# Side-chain substitutions in a minibinder against a bacterial nucleotidyl transferase domain protein

The target was a bacterial polymerase nucleotidyl transferase domain-containing protein.

Target sequence: MNRADLRRDDPVLEELVRRLRAAYQPERVYLFGSRARGESGPDSDYDLLLVVPDDAPPERRRAKLAYRALRGTGVAADVLVWTRSAFDERLSVVASLPATVAREGALVAP

Starting binder sequence: MTLEEVIKKQGIEEKEKEIIEFISKVIEHFEKEKLSKRTFFNYLVKLHKKFDDLDFPQLGALEDFLFEKLKPYIN

The predicted pose of the binder on its target:
Amino acid sequence: MNRADLRRDDPVLEELVRRLRAAYQPERVYLFGSRARGESGPDSDYDLLLVVPDDAPPERRRAKLAYRALRGTGVAADVLVWTRSAFDERLSVVASLPATVAREGALVAP
Amino acid sequence: MTLEEVIKKQGIEEKEKEIIEFISKVIEHFEKEKLSKRTFFNYLVKLHKKFDDLDFPQLGALEDFLFEKLKPYIN
């Protein structure tokens, strides 16, 4: 379920998502961690996972691009990048990182 | 299968010391305290961040080893 309310209610999250979508052209963006659970304080990191197309150029499949895309925001953000097939393949593994993000995180883009 | 055998099978011996150090600390933490699924997930995130130059099958093998070792301690 798309959680557009989280982006509407958090201008910082909206800006991070906008920048990451421009840089990566992901198929999905998930918020996870404490901010997805509503357990965050002002100093909490944003934990984001991007699902990118399998045919994305190598640069857009690496988390390194996120450091450049988010430069200047002053926001602590951790970004994981997964290809579509890698992410979806692990959804059936209950304790996997993708399955947990899909179950307990929030889809915030598209 | 031992962690060393997983490392050899995946062809990641160059990182063996770093992987053993990380996995061992996680296992010690869980053996000392029966910890939550959330804590286990947080360690999976740390694994992916620390070893971001491994491919998804290599990381998956380490995740699977870790889960099989820790599942008695995860609720």

All structures and outcomes reported here were computed, and remain predictions untested by experiment.

## D64->S

In the first round, serine replaced binder D64, a helix 4 residue that formed a salt bridge with target R90. The model suggested that the substitution hindered recognition of the target, so the starting design remained the parent, the design on which the next round was built.

S64 still hydrogen-bonded to target R90, but a neutral hydroxyl was probably a poor substitute for a complementary charge. Several contacts formed elsewhere, while binder R38 lost its salt bridge to target E39 and binder L44 left target S96.

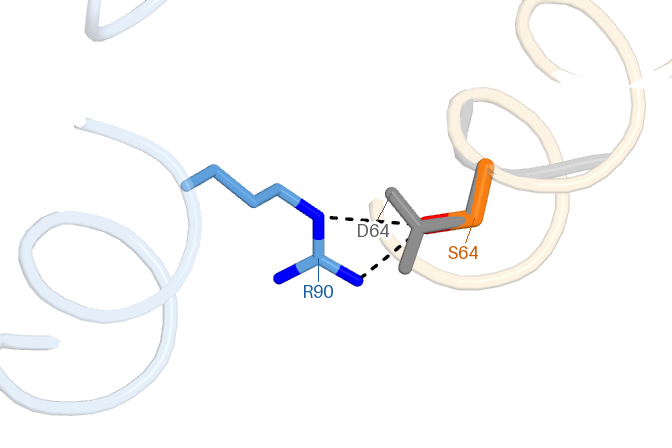
D64->S beside target R90 (blue), with the old binder laid onto the new pose, the old side chain in gray and the new one in orange. These views use one predicted model apiece and draw its polar contacts as dashes; the discussion ignores those that don't recur across predictions.

## F56->I and F67->W

Two phenylalanines of binder helix 4 changed together: F56, which rested against target W82 and A86, and F67, which met target A95. The predicted interface was likely worse than the parent's, and the pair was dropped.

Both new side chains kept the same partners, although binder L44 lost contact with target S96. The cost could not be assigned to either substitution alone.

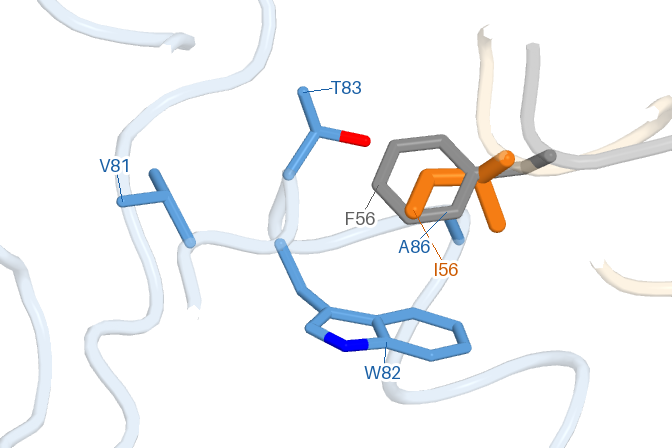
F56->I with target V81, W82, T83 and A86.

## D55->E

Binder D55, a loop residue with no persistent target contact, was lengthened to glutamate. Predicted affinity improved, and this variant became the parent.

E55 carried the same charge and likewise found no stable partner, so the contacts did not explain the gain.

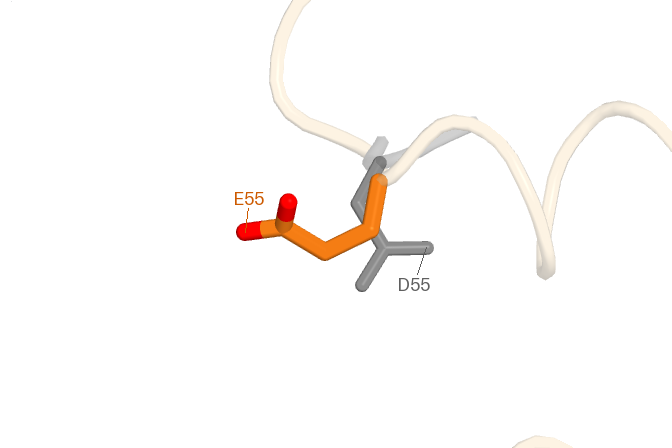
D55->E, with no target residue near enough to be drawn.

## D52->P and G60->A

This round altered binder D52, which grazed target R62 from a loop, and binder G60, which lay just within reach of target R90 on helix 4. The modelled interface was plausibly less stable, and neither substitution was kept.

P52 had no lasting contact with the target, whereas A60 pressed against target R90. Proline may have constrained the loop, or the added methyl may have crowded the arginine.

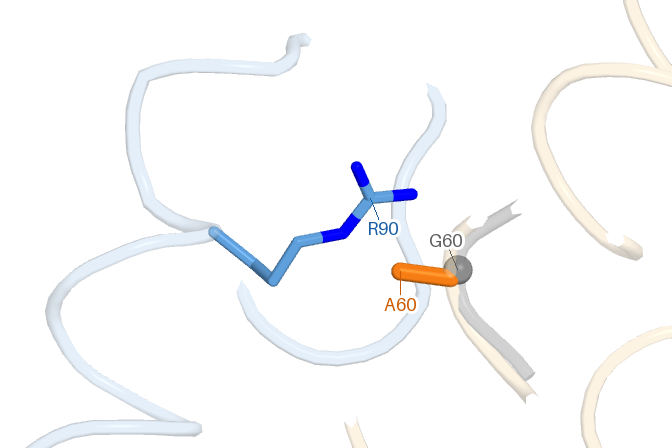
G60->A with target R90.

## F56->N

Asparagine replaced binder F56, whose ring lay against target W82 and A86. The computed effect was favorable for binding, and N56 joined E55 in the parent.

N56 retained both packing partners and added hydrogen bonds to the backbone of target V81 and T83. An amide can both donate and accept hydrogen bonds, so it probably satisfied groups on this strand that a phenyl ring could not. Binder H48 also gained contact with target L80, the backbone of binder G60 bonded to target R90, and binder E63 bonded to the backbone of target L97.

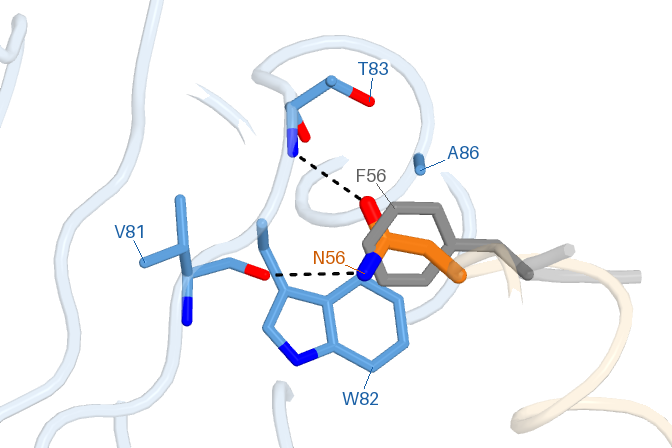
F56->N with target V81, W82, T83 and A86.

## H48->Y

On helix 3, binder H48 sat among target L80, W82 and L97 and was exchanged for tyrosine. The binder was predicted to become less sticky toward the target, so the parent stood.

Y48 kept target W82 and L97 but lost L80. Binder E63 gained contact with target S96, while the bond between binder G60 and target R90 disappeared. The larger ring may have shifted the fit of the two surfaces.

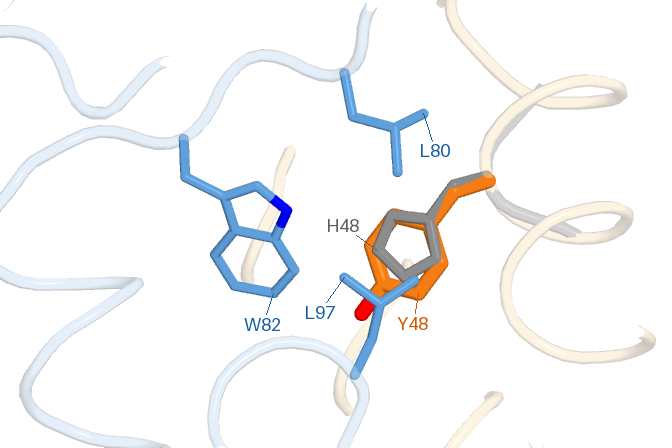
H48->Y with target L80, W82 and L97.

## V45->A and D53->V

Binder V45, packed against target F32 from helix 3, was substituted along with binder D53, a loop residue that brushed target R62. The model indicated that the pair impaired recognition, and it was discarded.

A45 only skimmed target F32 and L97, V53 stayed at the fringe of target R62, and binder E63 picked up target S96. Reduced hydrophobic packing at position 45 was a plausible cause, though an effect of the loop change could not be excluded.

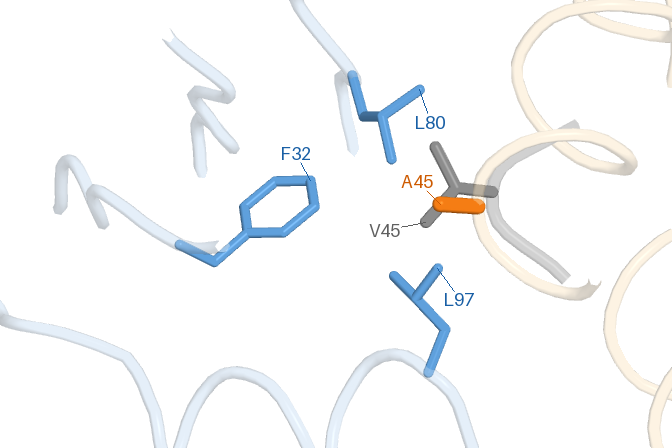
V45->A with target F32, L80 and L97.

## N56->I

Isoleucine replaced binder N56, which bonded to the backbone of target V81 and T83 and lay against W82 and A86. The computed interface was likely far worse than that of the parent, which was retained.

I56 preserved the packing, but its hydrocarbon side chain could form neither hydrogen bond, probably the main cost. Binder V45 gained contact with target L80 as binder H48 lost it, and binder E63 no longer bonded to target L97.

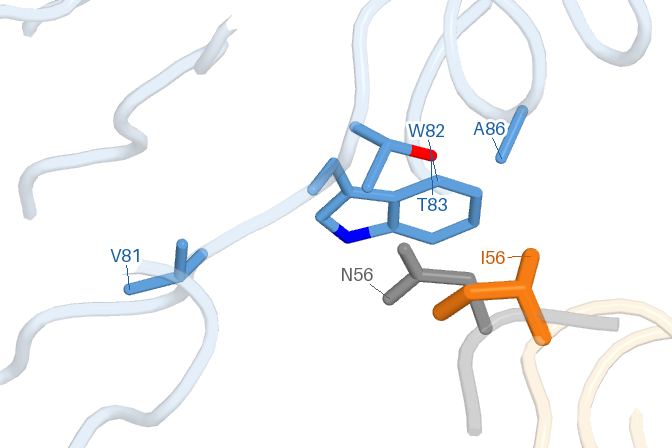
N56->I with target V81, W82, T83 and A86.

## R38->L and D64->L

Two charged binder residues became leucine. R38, on helix 3, formed a salt bridge with target E39 and lay against the like-charged target R37, while D64 paired with target R90. Predicted affinity declined sharply, and the parent was unchanged.

L38 still touched target R37, but L64 had no regular partner and both salt bridges were gone. Any relief of repulsion between the arginines was apparently outweighed, although the share of each substitution was unresolved.

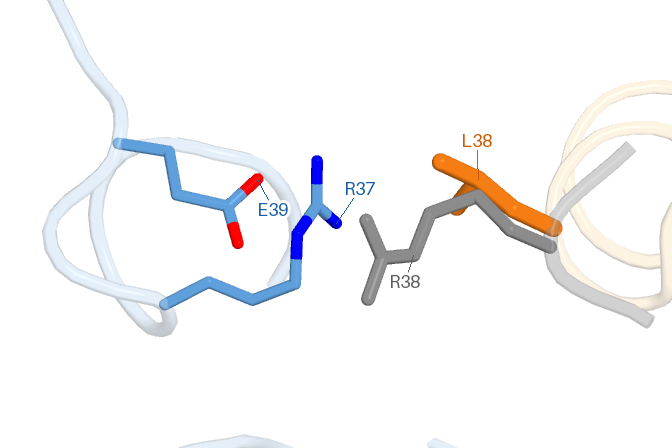
R38->L with target R37 and E39.

## F40->V

Binder F40, on helix 3, made only glancing contact with target A95 before it was changed to valine. The modelled interface was plausibly much less stable, and the variant was set aside.

V40 made no sustained target contact, but so small a change hardly explained so large a decline. The ring may instead have supported the binder's own fold.

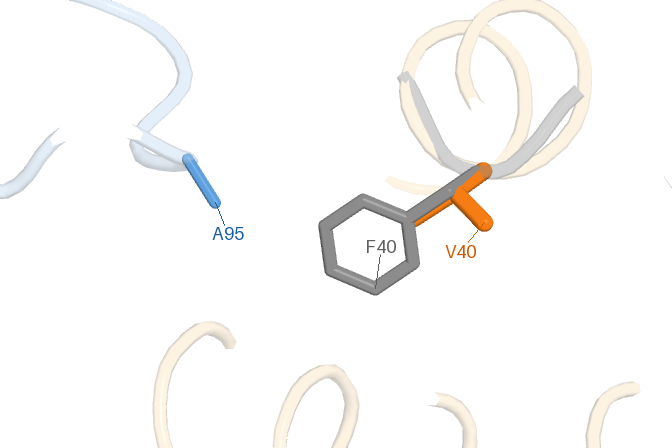
F40->V with target A95.

## N56->L

Leucine was next placed at binder position 56, where asparagine bridged the backbone of target V81 and T83. The predicted effect was strongly unfavorable for binding, and asparagine stayed.

L56 packed against target W82 and A86 without either hydrogen bond. The links from binder H48 to target L80 and from binder E63 to target L97 were again lost. Because leucine roughly resembles asparagine in shape, the result pointed to the polar amide as the important feature.

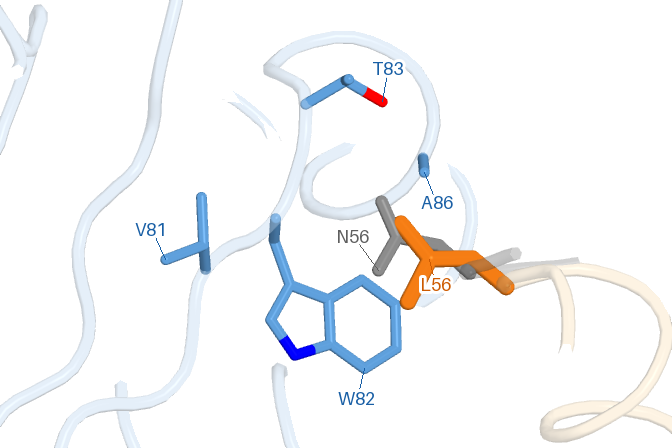
N56->L with target V81, W82, T83 and A86.

## G60->D

Aspartate replaced binder G60, whose backbone hydrogen-bonded to target R90. This was expected to render the binder far less sticky toward the target, and it was not carried forward.

D60 formed a salt bridge with target R90 and packed against both it and target W82, but the backbone bond was lost, as was the bond from binder E63 to target L97. Consistent with the earlier alanine-containing variant, a side chain here may have obstructed the close approach of helix 4.

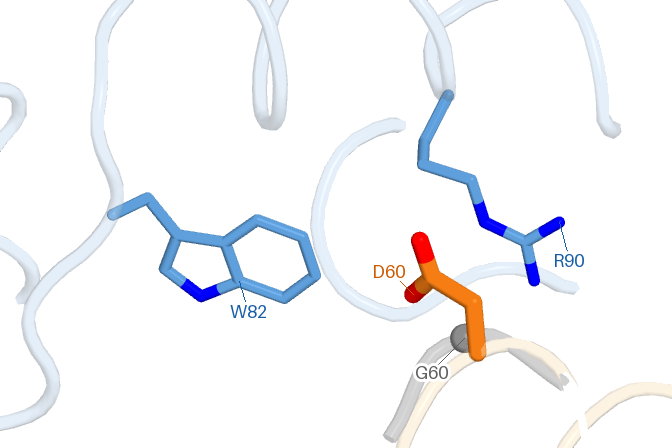
G60->D with target W82 and R90.

## N56->Q

Binder N56, with its two bonds to the backbone of target V81 and T83, was extended by one methylene to glutamine. The model suggested that this greatly hindered recognition, so the parent was kept.

Q56 still met target W82 and A86 and bonded to V81, but not to T83. An amide alone therefore seemed insufficient, and the site probably required the shorter reach of asparagine.

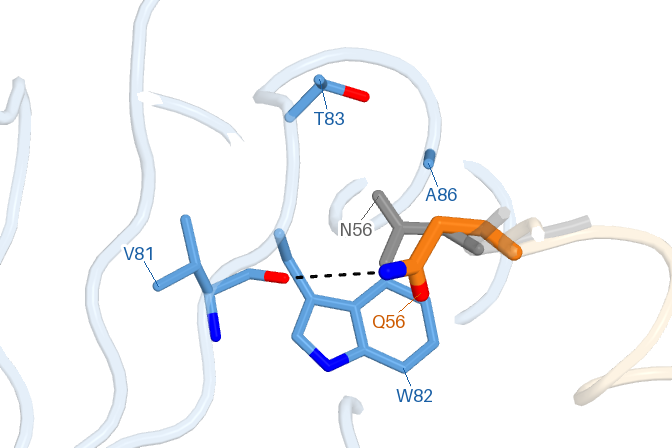
N56->Q with target V81, W82, T83 and A86.

## F40->Q

Glutamine took the place of binder F40, which lightly touched target A95. The predicted interface was likely much poorer than the parent's, and phenylalanine was retained.

The variant could not be placed reliably on the target, leaving no contacts to interpret. That both a small hydrophobic residue and a polar one fared badly was compatible with a structural role for the ring.

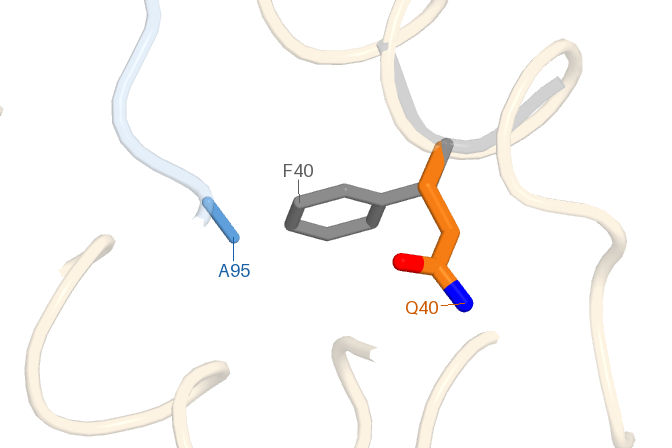
F40->Q with target A95.

## H48->N and F67->H

This round changed binder H48, in contact with target L80, W82 and L97, together with binder F67, which lay on target A95. Predicted affinity rose, and the double variant became the parent.

N48 kept target L80, gave up L97 and exchanged packing against W82 for a hydrogen bond to it. H67 remained on target A95. The new bond may have helped, as may a more polar ring at position 67, but neither substitution was tested alone.

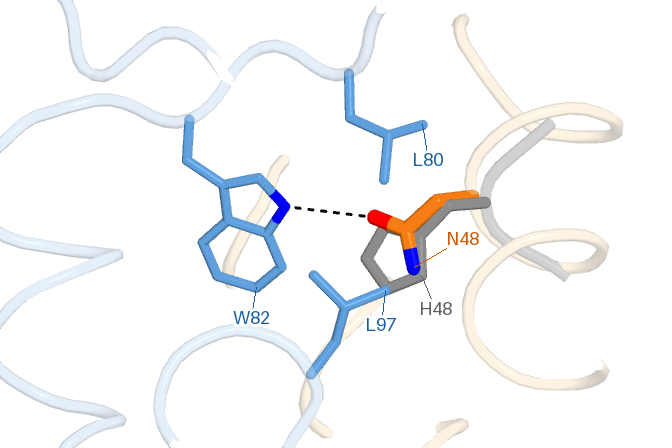
H48->N with target L80, W82 and L97.

## D52->E

In the new parent, binder D52 rested against target A63 and hydrogen-bonded to its backbone. After its replacement by glutamate, the modelled interface was plausibly about as stable as before, and the parent was left as it was.

E52 only brushed target R62, A63 and K64. Losing the hydrogen bond at no evident cost suggested that this loop contact contributed little.

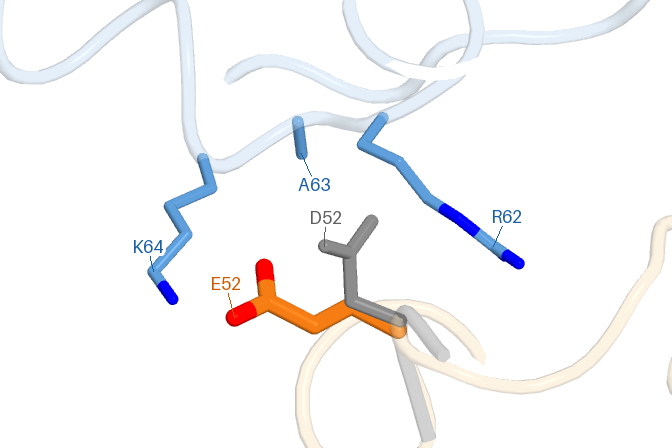
D52->E with target R62, A63 and K64.

## The design carrying H48->N, D55->E, F56->N and F67->H

The best design of the series combined these four substitutions and ranked far above the start, with a confidently predicted interface.

Final sequence: MTLEEVIKKQGIEEKEKEIIEFISKVIEHFEKEKLSKRTFFNYLVKLNKKFDDLENPQLGALEDFLHEKLKPYIN

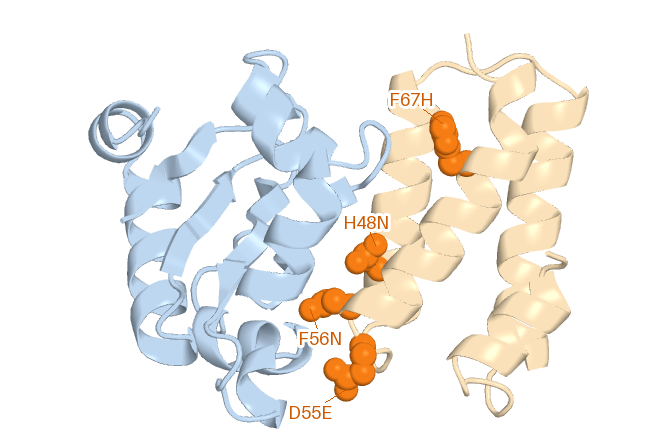
The whole final complex, with the target in pale blue, the binder in pale orange and the side chains that differ from the start as orange spheres.

## What the predictions favored against this target

The clearest preference was for asparagine at binder position 56, where it bonded to the backbone of both target V81 and T83. Nearby on helix 4, the predictions favored glycine at 60 and an acidic residue at 64, which joined binder E63 in pairing with target R90.

Helix 3 supplied most of the hydrophobic contact. Binder F41 met target F32, L97, T100 and V101, binder L44 met target S96 and L97, and binder V45 met target F32. Salt bridges from binder R38 to target E39 and from binder K49 to target D78 flanked this patch. Binder F41, L44, K49 and E63 were never varied, so their roles were inferred from contacts alone. The polar binder residues N48 and H67 were favored as a pair, and E55 for no visible reason.

The predictions argued against hydrophobic or longer side chains at binder position 56, an added side chain at 60, tyrosine at 48 and loss of the charge at 64. Less certainly, they disfavored shrinking V45 or neutralizing R38. They also strongly favored keeping binder F40, despite its scant contact with the target.